The starting design was a 75-residue minibinder that laid its first helix across a largely helical face of its target, a bacterial type IV restriction endonuclease Mrr domain-containing protein. All structures and binding outcomes described here were computed, and none was measured.

Target sequence: MVYKHNQLSKAGMFEIDKLTGDDFEKYLAILFEKLGYKVQIVGSHKGDYGTDLIIEKQGVRTAVQAKCWHNPVGIKSIQEVYGSLHIYNSTKALVVTNNYFTHQAKLLAETNNVELWDRDLLAKTILSTTV

Starting binder: NPIPILPPEEREERIYEEVALQLRTFRGLFEAEGREEEARRRGDIEEAERYRRRAEAYERQLAEIKRRLEALAAQ

Predicted complex (target, then binder):
């Protein structure tokens, strides 16, 4: 039973791992809409201001950075999304990855109230919203 | 395609398979949409329409996957 659940979690996330960064953002937009958010894709242009999506629910705007990476996400991503809050008129920050966060990234996020969705939380969220 | 009533463990396995298929189908949809957009930028309307039809087929598959997931969850 535990083995089967782990297999699904891995199989589903392997499909996510194959997405381009742009397609990961498109998928996240779908996921956030299922969770009841209004979603705006900002774009993944060179020189953007560290935010890929803006999500809004009940008047609260969240700046989201999306990282579809082969390696753990470090402090730079936390710094970027936090620094972009003012630009996007957002009061909350979120970083979402198909991977994990470094220890230092987790510490920085906790200090600055940046929400983190790692590989495990993303997989759990996907399963919870498919039906 | 109706889904028969399944034993609980078999139902869970089938749900997980459908979720993986759903994610793979989304990836196919995004690729088709990207190629449609590229073809339209080139002015190749016939090619763009072929990718649009492919994208629509993926959308229908996603609707069927959703229906199957709902049926499995209801058991």
């Amino acid at each position: 039973m535990v083995y089967k659940h782990n297999q699904l979690s891995k199989a589903g996330m392997f499909e996510i791992d194959k997405l381009t960064g742009d397609d990961f953002e498109k998928y996240l937009a779908i996921l956030f809409e299922k969770l009841g958010y209004k979603v705006q894709i900002v774009g993944s242009h060179k020189g953007d201001y560290g935010t890929d999506l803006i999500i809004e629910k009940q008047g609260v705007r969240t700046a989201v950075q999306a990282k579809c990476w082969h390696n753990p996400v470090g402090i730079k991503s936390i710094q970027e999304v936090y620094g972009s809050l003012h630009i996007y008129n957002s009061t909350k920050a979120l970083v979402v990855t198909n991977n994990y966060f470094t220890h230092q990234a987790k510490l920085l996020a906790e200090t600055n109230n940046v929400e983190l969705w790692d590989r495990d939380l993303l997989a759990k969220t996907i399963l919870s919203t498919t039906v | 395609n109706p889904i028969p009533i399944l034993p609980p463990e078999e139902r869970e396995e089938r749900i997980y398979e459908e979720v993986a298929l759903q994610l793979r189908t989304f990836r196919g949809l995004f690729e088709a949409e990207g190629r449609e957009e590229e073809a339209r930028r080139r002015g190749d309307i016939e090619e763009a329409e072929r990718y649009r039809r492919r994208a629509e087929a993926y959308e229908r598959q996603l609707a069927e996957i959703k229906r199957r997931l709902e049926a499995l969850a209801a058991q």

Along that helix, the binder's Y16 met target H5 and L8, V19 met target L127 and T130, and L23, F26 and F30 gathered around target Y27. The binder's R24 and R27 formed salt bridges with target E15, and its E13 with target K4. Each step made one or more swaps in the baseline, the best binder up to that point.

The first step was V19I+E31R. V19 had rested on target L127 and T130, while E31 had no lasting contact. Predicted affinity rose, and both swaps entered the baseline. I19 kept the same partners, R31 stayed off the target, and binder Y16 gained a contact with target S9. A fuller hydrophobic fit or the changed charge may have helped, but their effects could not be separated.

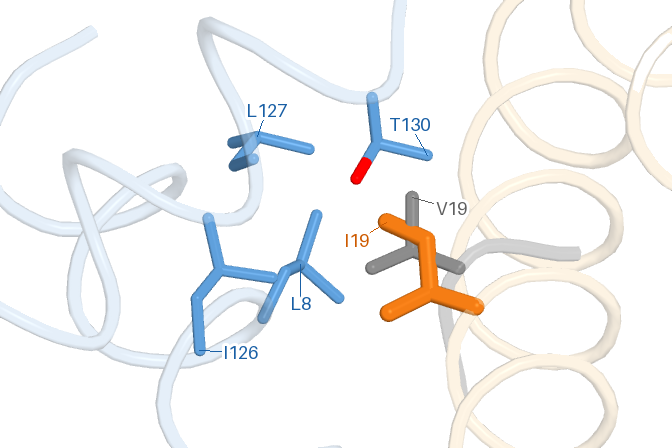
V19I beside target L127 and T130, with the old side chain in gray, the new one in orange and target residues in blue. These views use one predicted model apiece and draw its polar contacts as dashes; a bond that most other predictions lack is treated as absent in the text.

F26E+R27Q replaced a ring lying against target Y27 and I30, and an arginine that paired with target E15 alongside K18 and L19. Predicted affinity fell sharply, and the pair was discarded. No reliable binding pose emerged. Placing a carboxylate on a hydrophobic patch and removing a salt bridge were both plausible costs.

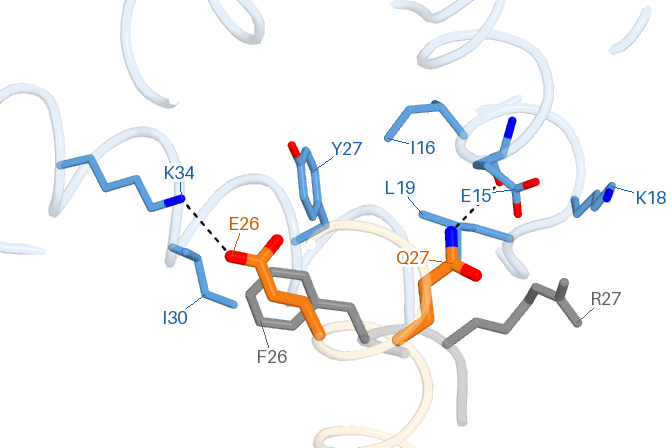
F26E+R27Q with target E15, K18, Y27 and I30.

E12K reversed the charge of a residue with no steady target partner. The result was a large fall in predicted affinity, so E12 stayed. K12 found no partner either, and binder Y16 lost target S9, which hardly explained so large an effect. Longer-range repulsion from target K4 was one possibility.

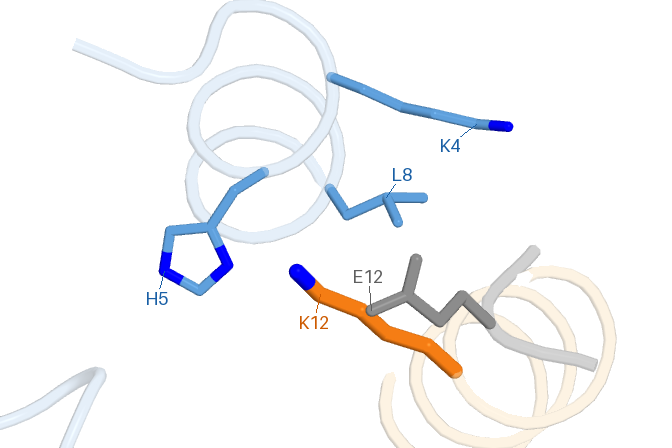
E12K near target K4, H5 and L8.

In A20V+F30Y, the alanine had only grazed target E15, whereas the phenylalanine had nestled among target D23, K26, Y27 and I30. Predicted affinity fell far below the baseline, and the binder could not be placed with confidence. Either the branched valine or the added hydroxyl might have crowded a close fit.

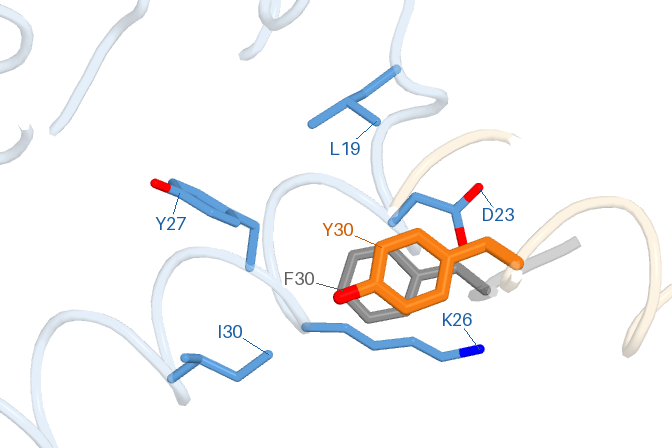
F30Y among target D23, K26, Y27 and I30.

Q22L+F26L changed a glutamine that brushed target K34 and T130, together with the ring on target Y27 and I30. This brought a steep fall in predicted affinity and left the pose uncertain. Leucine preserved hydrophobicity at position 26, so the ring's size and flatness may have mattered, although Q22L could also have been responsible.

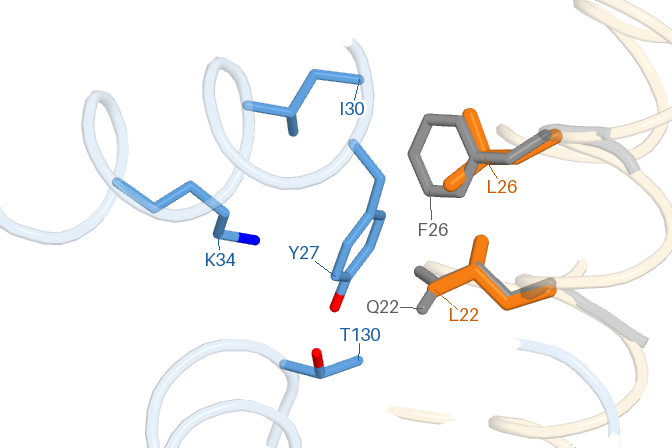
Q22L+F26L with target Y27, I30, K34 and T130.

Next came Y16M+L23V. In the baseline, Y16 touched target L8, S9 and L127, and L23 sat against target G12, E15, I16 and Y27. Predicted affinity fell heavily. M16 retained only target L8, and V23 no longer reached target G12. Both smaller side chains covered less of the surface, which probably accounted for the loss.

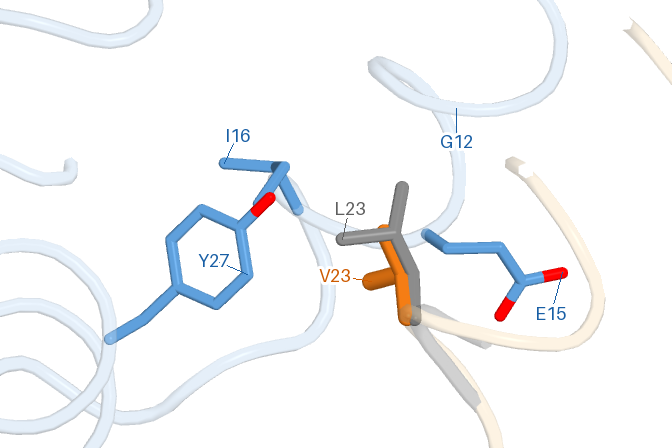
L23V against target G12, E15, I16 and Y27.

L23P altered that same leucine alone, in its seat between target G12 and Y27. Predicted affinity fell by a wide margin. P23 lost target G12 and binder Y16 lost target S9, though binder Q22 gained a hydrogen bond to target Y27. Proline is short and lacks the backbone NH that a helix uses for hydrogen bonding, so it likely harmed both packing and helix stability.

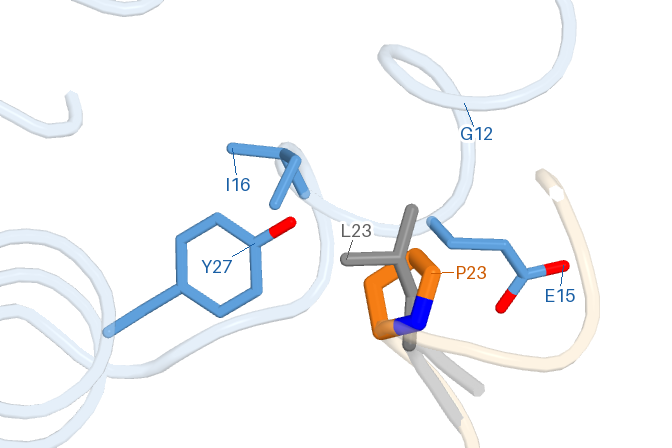
L23P with target G12, E15, I16 and Y27.

I19F put an aromatic ring where isoleucine had met target L127 and T130. A large fall in predicted affinity followed, and no dependable pose was found. Since both valine and isoleucine had been accommodated, phenylalanine was probably too bulky for the space.

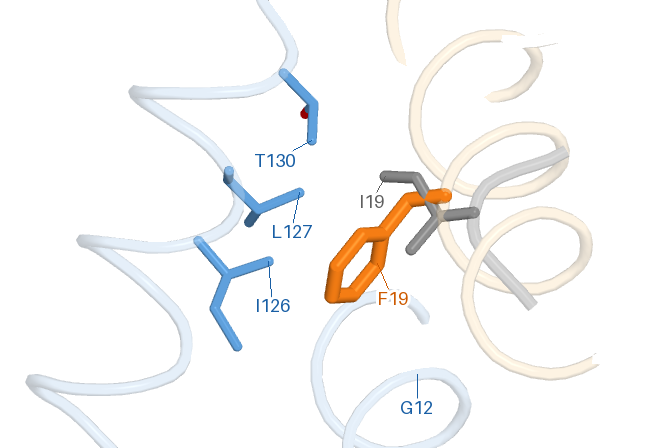
I19F near target I126, L127 and T130.

F30Y+L69A involved the ring among target D23, K26, Y27 and I30, and a second-helix leucine resting on target T130. Predicted affinity fell steeply, leaving the baseline in place and the new contacts unresolved. Two such losses with F30Y cast suspicion on the hydroxyl, which is costly to bury without a partner, but that swap was never tested alone.

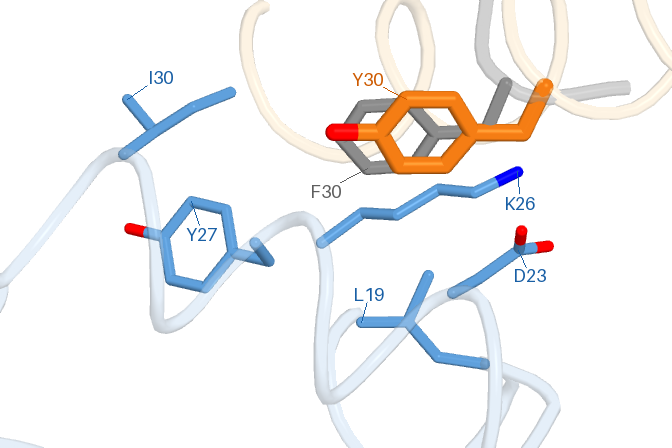
F30Y beside target L19, D23, K26, Y27 and I30.

K66E reversed a charge on the second helix, where the lysine had made no persistent contact. Predicted affinity rose, and the swap was kept. E66 formed a salt bridge with target K34, so the gain likely came from turning a like charge near that lysine into a complementary one.

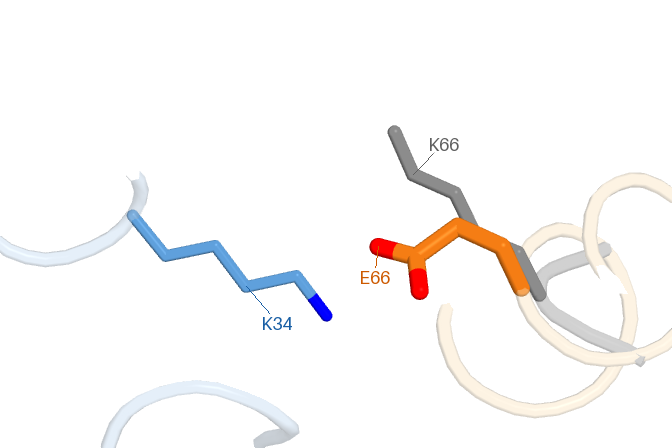
K66E and target K34.

I19V+G28Y restored valine at the site on target L127 and T130 and replaced a glycine that had no regular partner. Predicted affinity rose, making this the baseline. V19 held the same contacts, Y28 did not engage the target, and binder Y16 lost target S9. The contacts did not explain the gain, though replacing a flexible glycine may have steadied the helix.

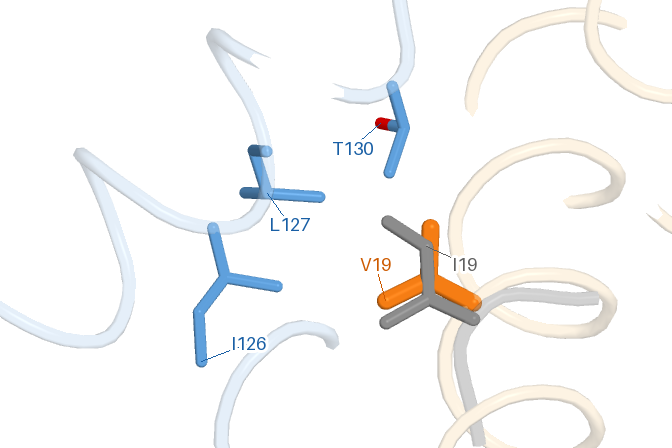
I19V beside target I126, L127 and T130.

E9Y+R24N exchanged a glutamate that by then had no stable contact and an arginine salt-bridged to target E15. Predicted affinity fell, and neither swap was retained. Y9 merely skimmed target M1 and K4, while N24 still touched target E15 and hydrogen-bonded to it. Asparagine's poor fit to helices, or the charge removed at either position, might have been the cause.

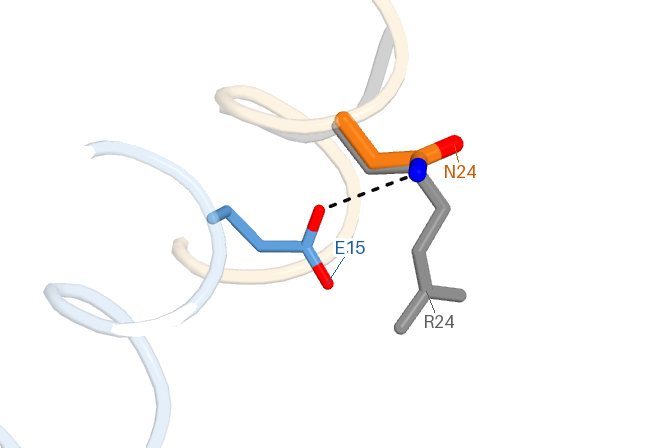
R24N and target E15.

R24K changed only the arginine paired with target E15. Predicted affinity held about level, and the baseline kept R24. K24 lay against target E15 without forming the salt bridge, suggesting that the bridge was dispensable when a long, positive side chain remained.

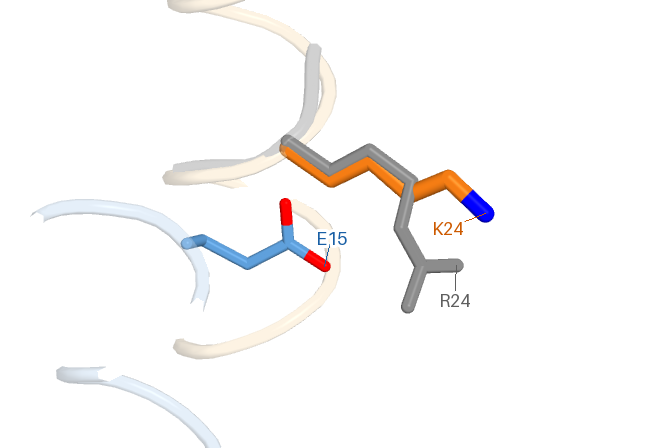
R24K and target E15.

I15F+A73D changed two residues that both leaned on target V131. Predicted affinity fell relative to the baseline. Both new side chains kept that contact, and binder L23 added target I126, so no lost contact accounted for the result. A bulky ring or a carboxylate may have sat poorly beside the target's valine.

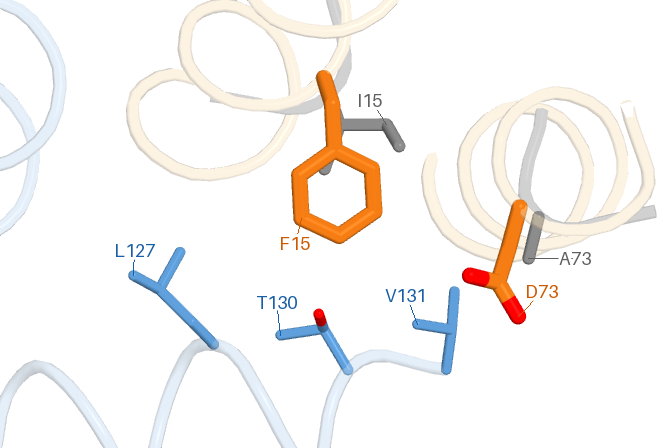
I15F+A73D with target L127, T130 and V131.

Before Q22V+L69M, the glutamine had lightly touched target K34 and T130, and the leucine had rested on target T130. With the pair, predicted affinity fell. V22 and M69 both met target T130, but binder V19 lost target L127 and binder A73 lost target V131. Although binder L23 gained target I126, the repacking apparently cost more than it returned.

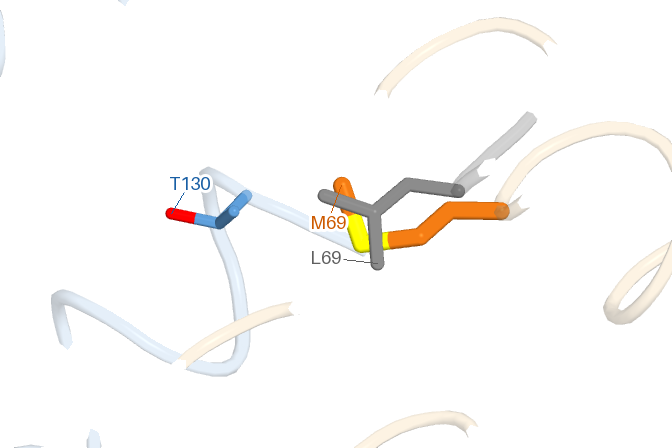
L69M beside target T130.

Y16A+F30R removed two rings. Y16 had hydrogen-bonded to target H5 and lain against target L8 and L127, while F30 had contacted target D23, K26, Y27 and I30. Predicted affinity fell, and the baseline stood. A16 reached only target L8. R30 gave up target Y27 and I30 but formed a salt bridge with target D23, close to the like charge of target K26. That bridge, and new contacts from binder F26 to target L19 and K26, may have partly offset the lost aromatic packing.

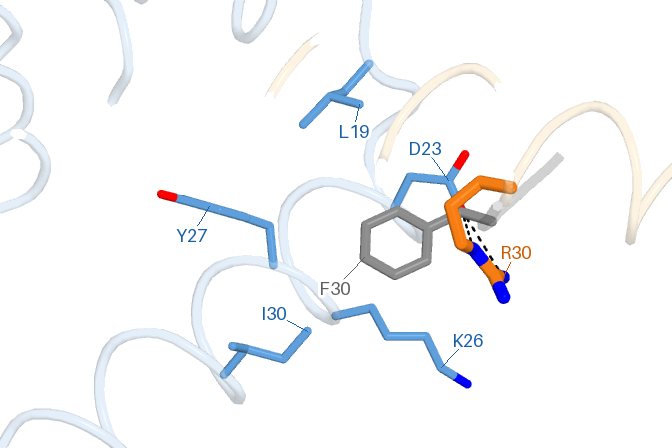
F30R among target D23, K26, Y27 and I30.

Y16R+A73P replaced the tyrosine on target H5, L8 and L127 and the alanine on target V131. There was a fall in predicted affinity, and the swaps were dropped. R16 scarcely reached target L127, P23 made no lasting contact, and binder E13 lost its salt bridge to target K4. Lost packing at both positions was the likely reason, perhaps compounded by a proline in the second helix.

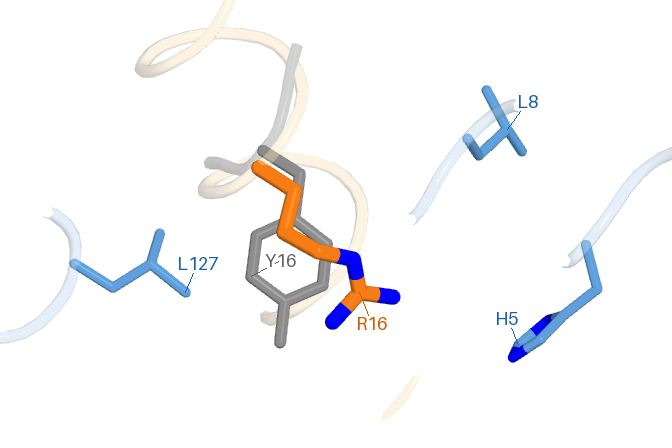
Y16R near target H5, L8 and L127.

The best design was therefore the baseline reached with I19V+G28Y. It differed from the start by G28Y+E31R+K66E, its interface was confidently modelled, and its predicted affinity had risen far above that of the starting binder.

Final binder: NPIPILPPEEREERIYEEVALQLRTFRYLFRAEGREEEARRRGDIEEAERYRRRAEAYERQLAEIERRLEALAAQ

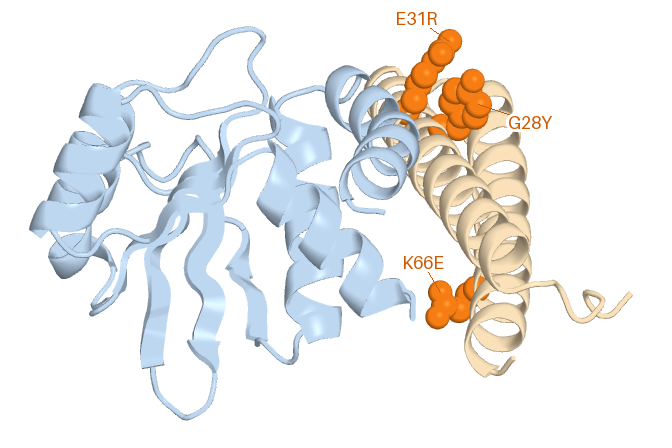
The whole final complex, with the target in pale blue, the binder in pale orange and the side chains that differ from the start as orange spheres.

For this target, the predictions favored a closely fitted hydrophobic stripe along the binder's first helix: tyrosine at 16, valine or isoleucine at 19, leucine at 23, and phenylalanines at 26 and 30. Binder I15, L69 and A73 extended the packing to target T130 and V131. Within this surface, only positions 19 and 23 were probed by single swaps, so the other preferences were less certain.

Around the stripe, the predictions favored complementary charges: binder E13 facing target K4, binder R27 and either arginine or lysine at 24 facing target E15, and, most clearly, binder E66 facing target K34. Binder Y28 and R31 accompanied gains without steadily touching the target. The clearest things to avoid were phenylalanine at 19, proline at 23 and lysine at 12, while the paired swaps also argued against replacing the rings at 16, 26 and 30, even with similar side chains.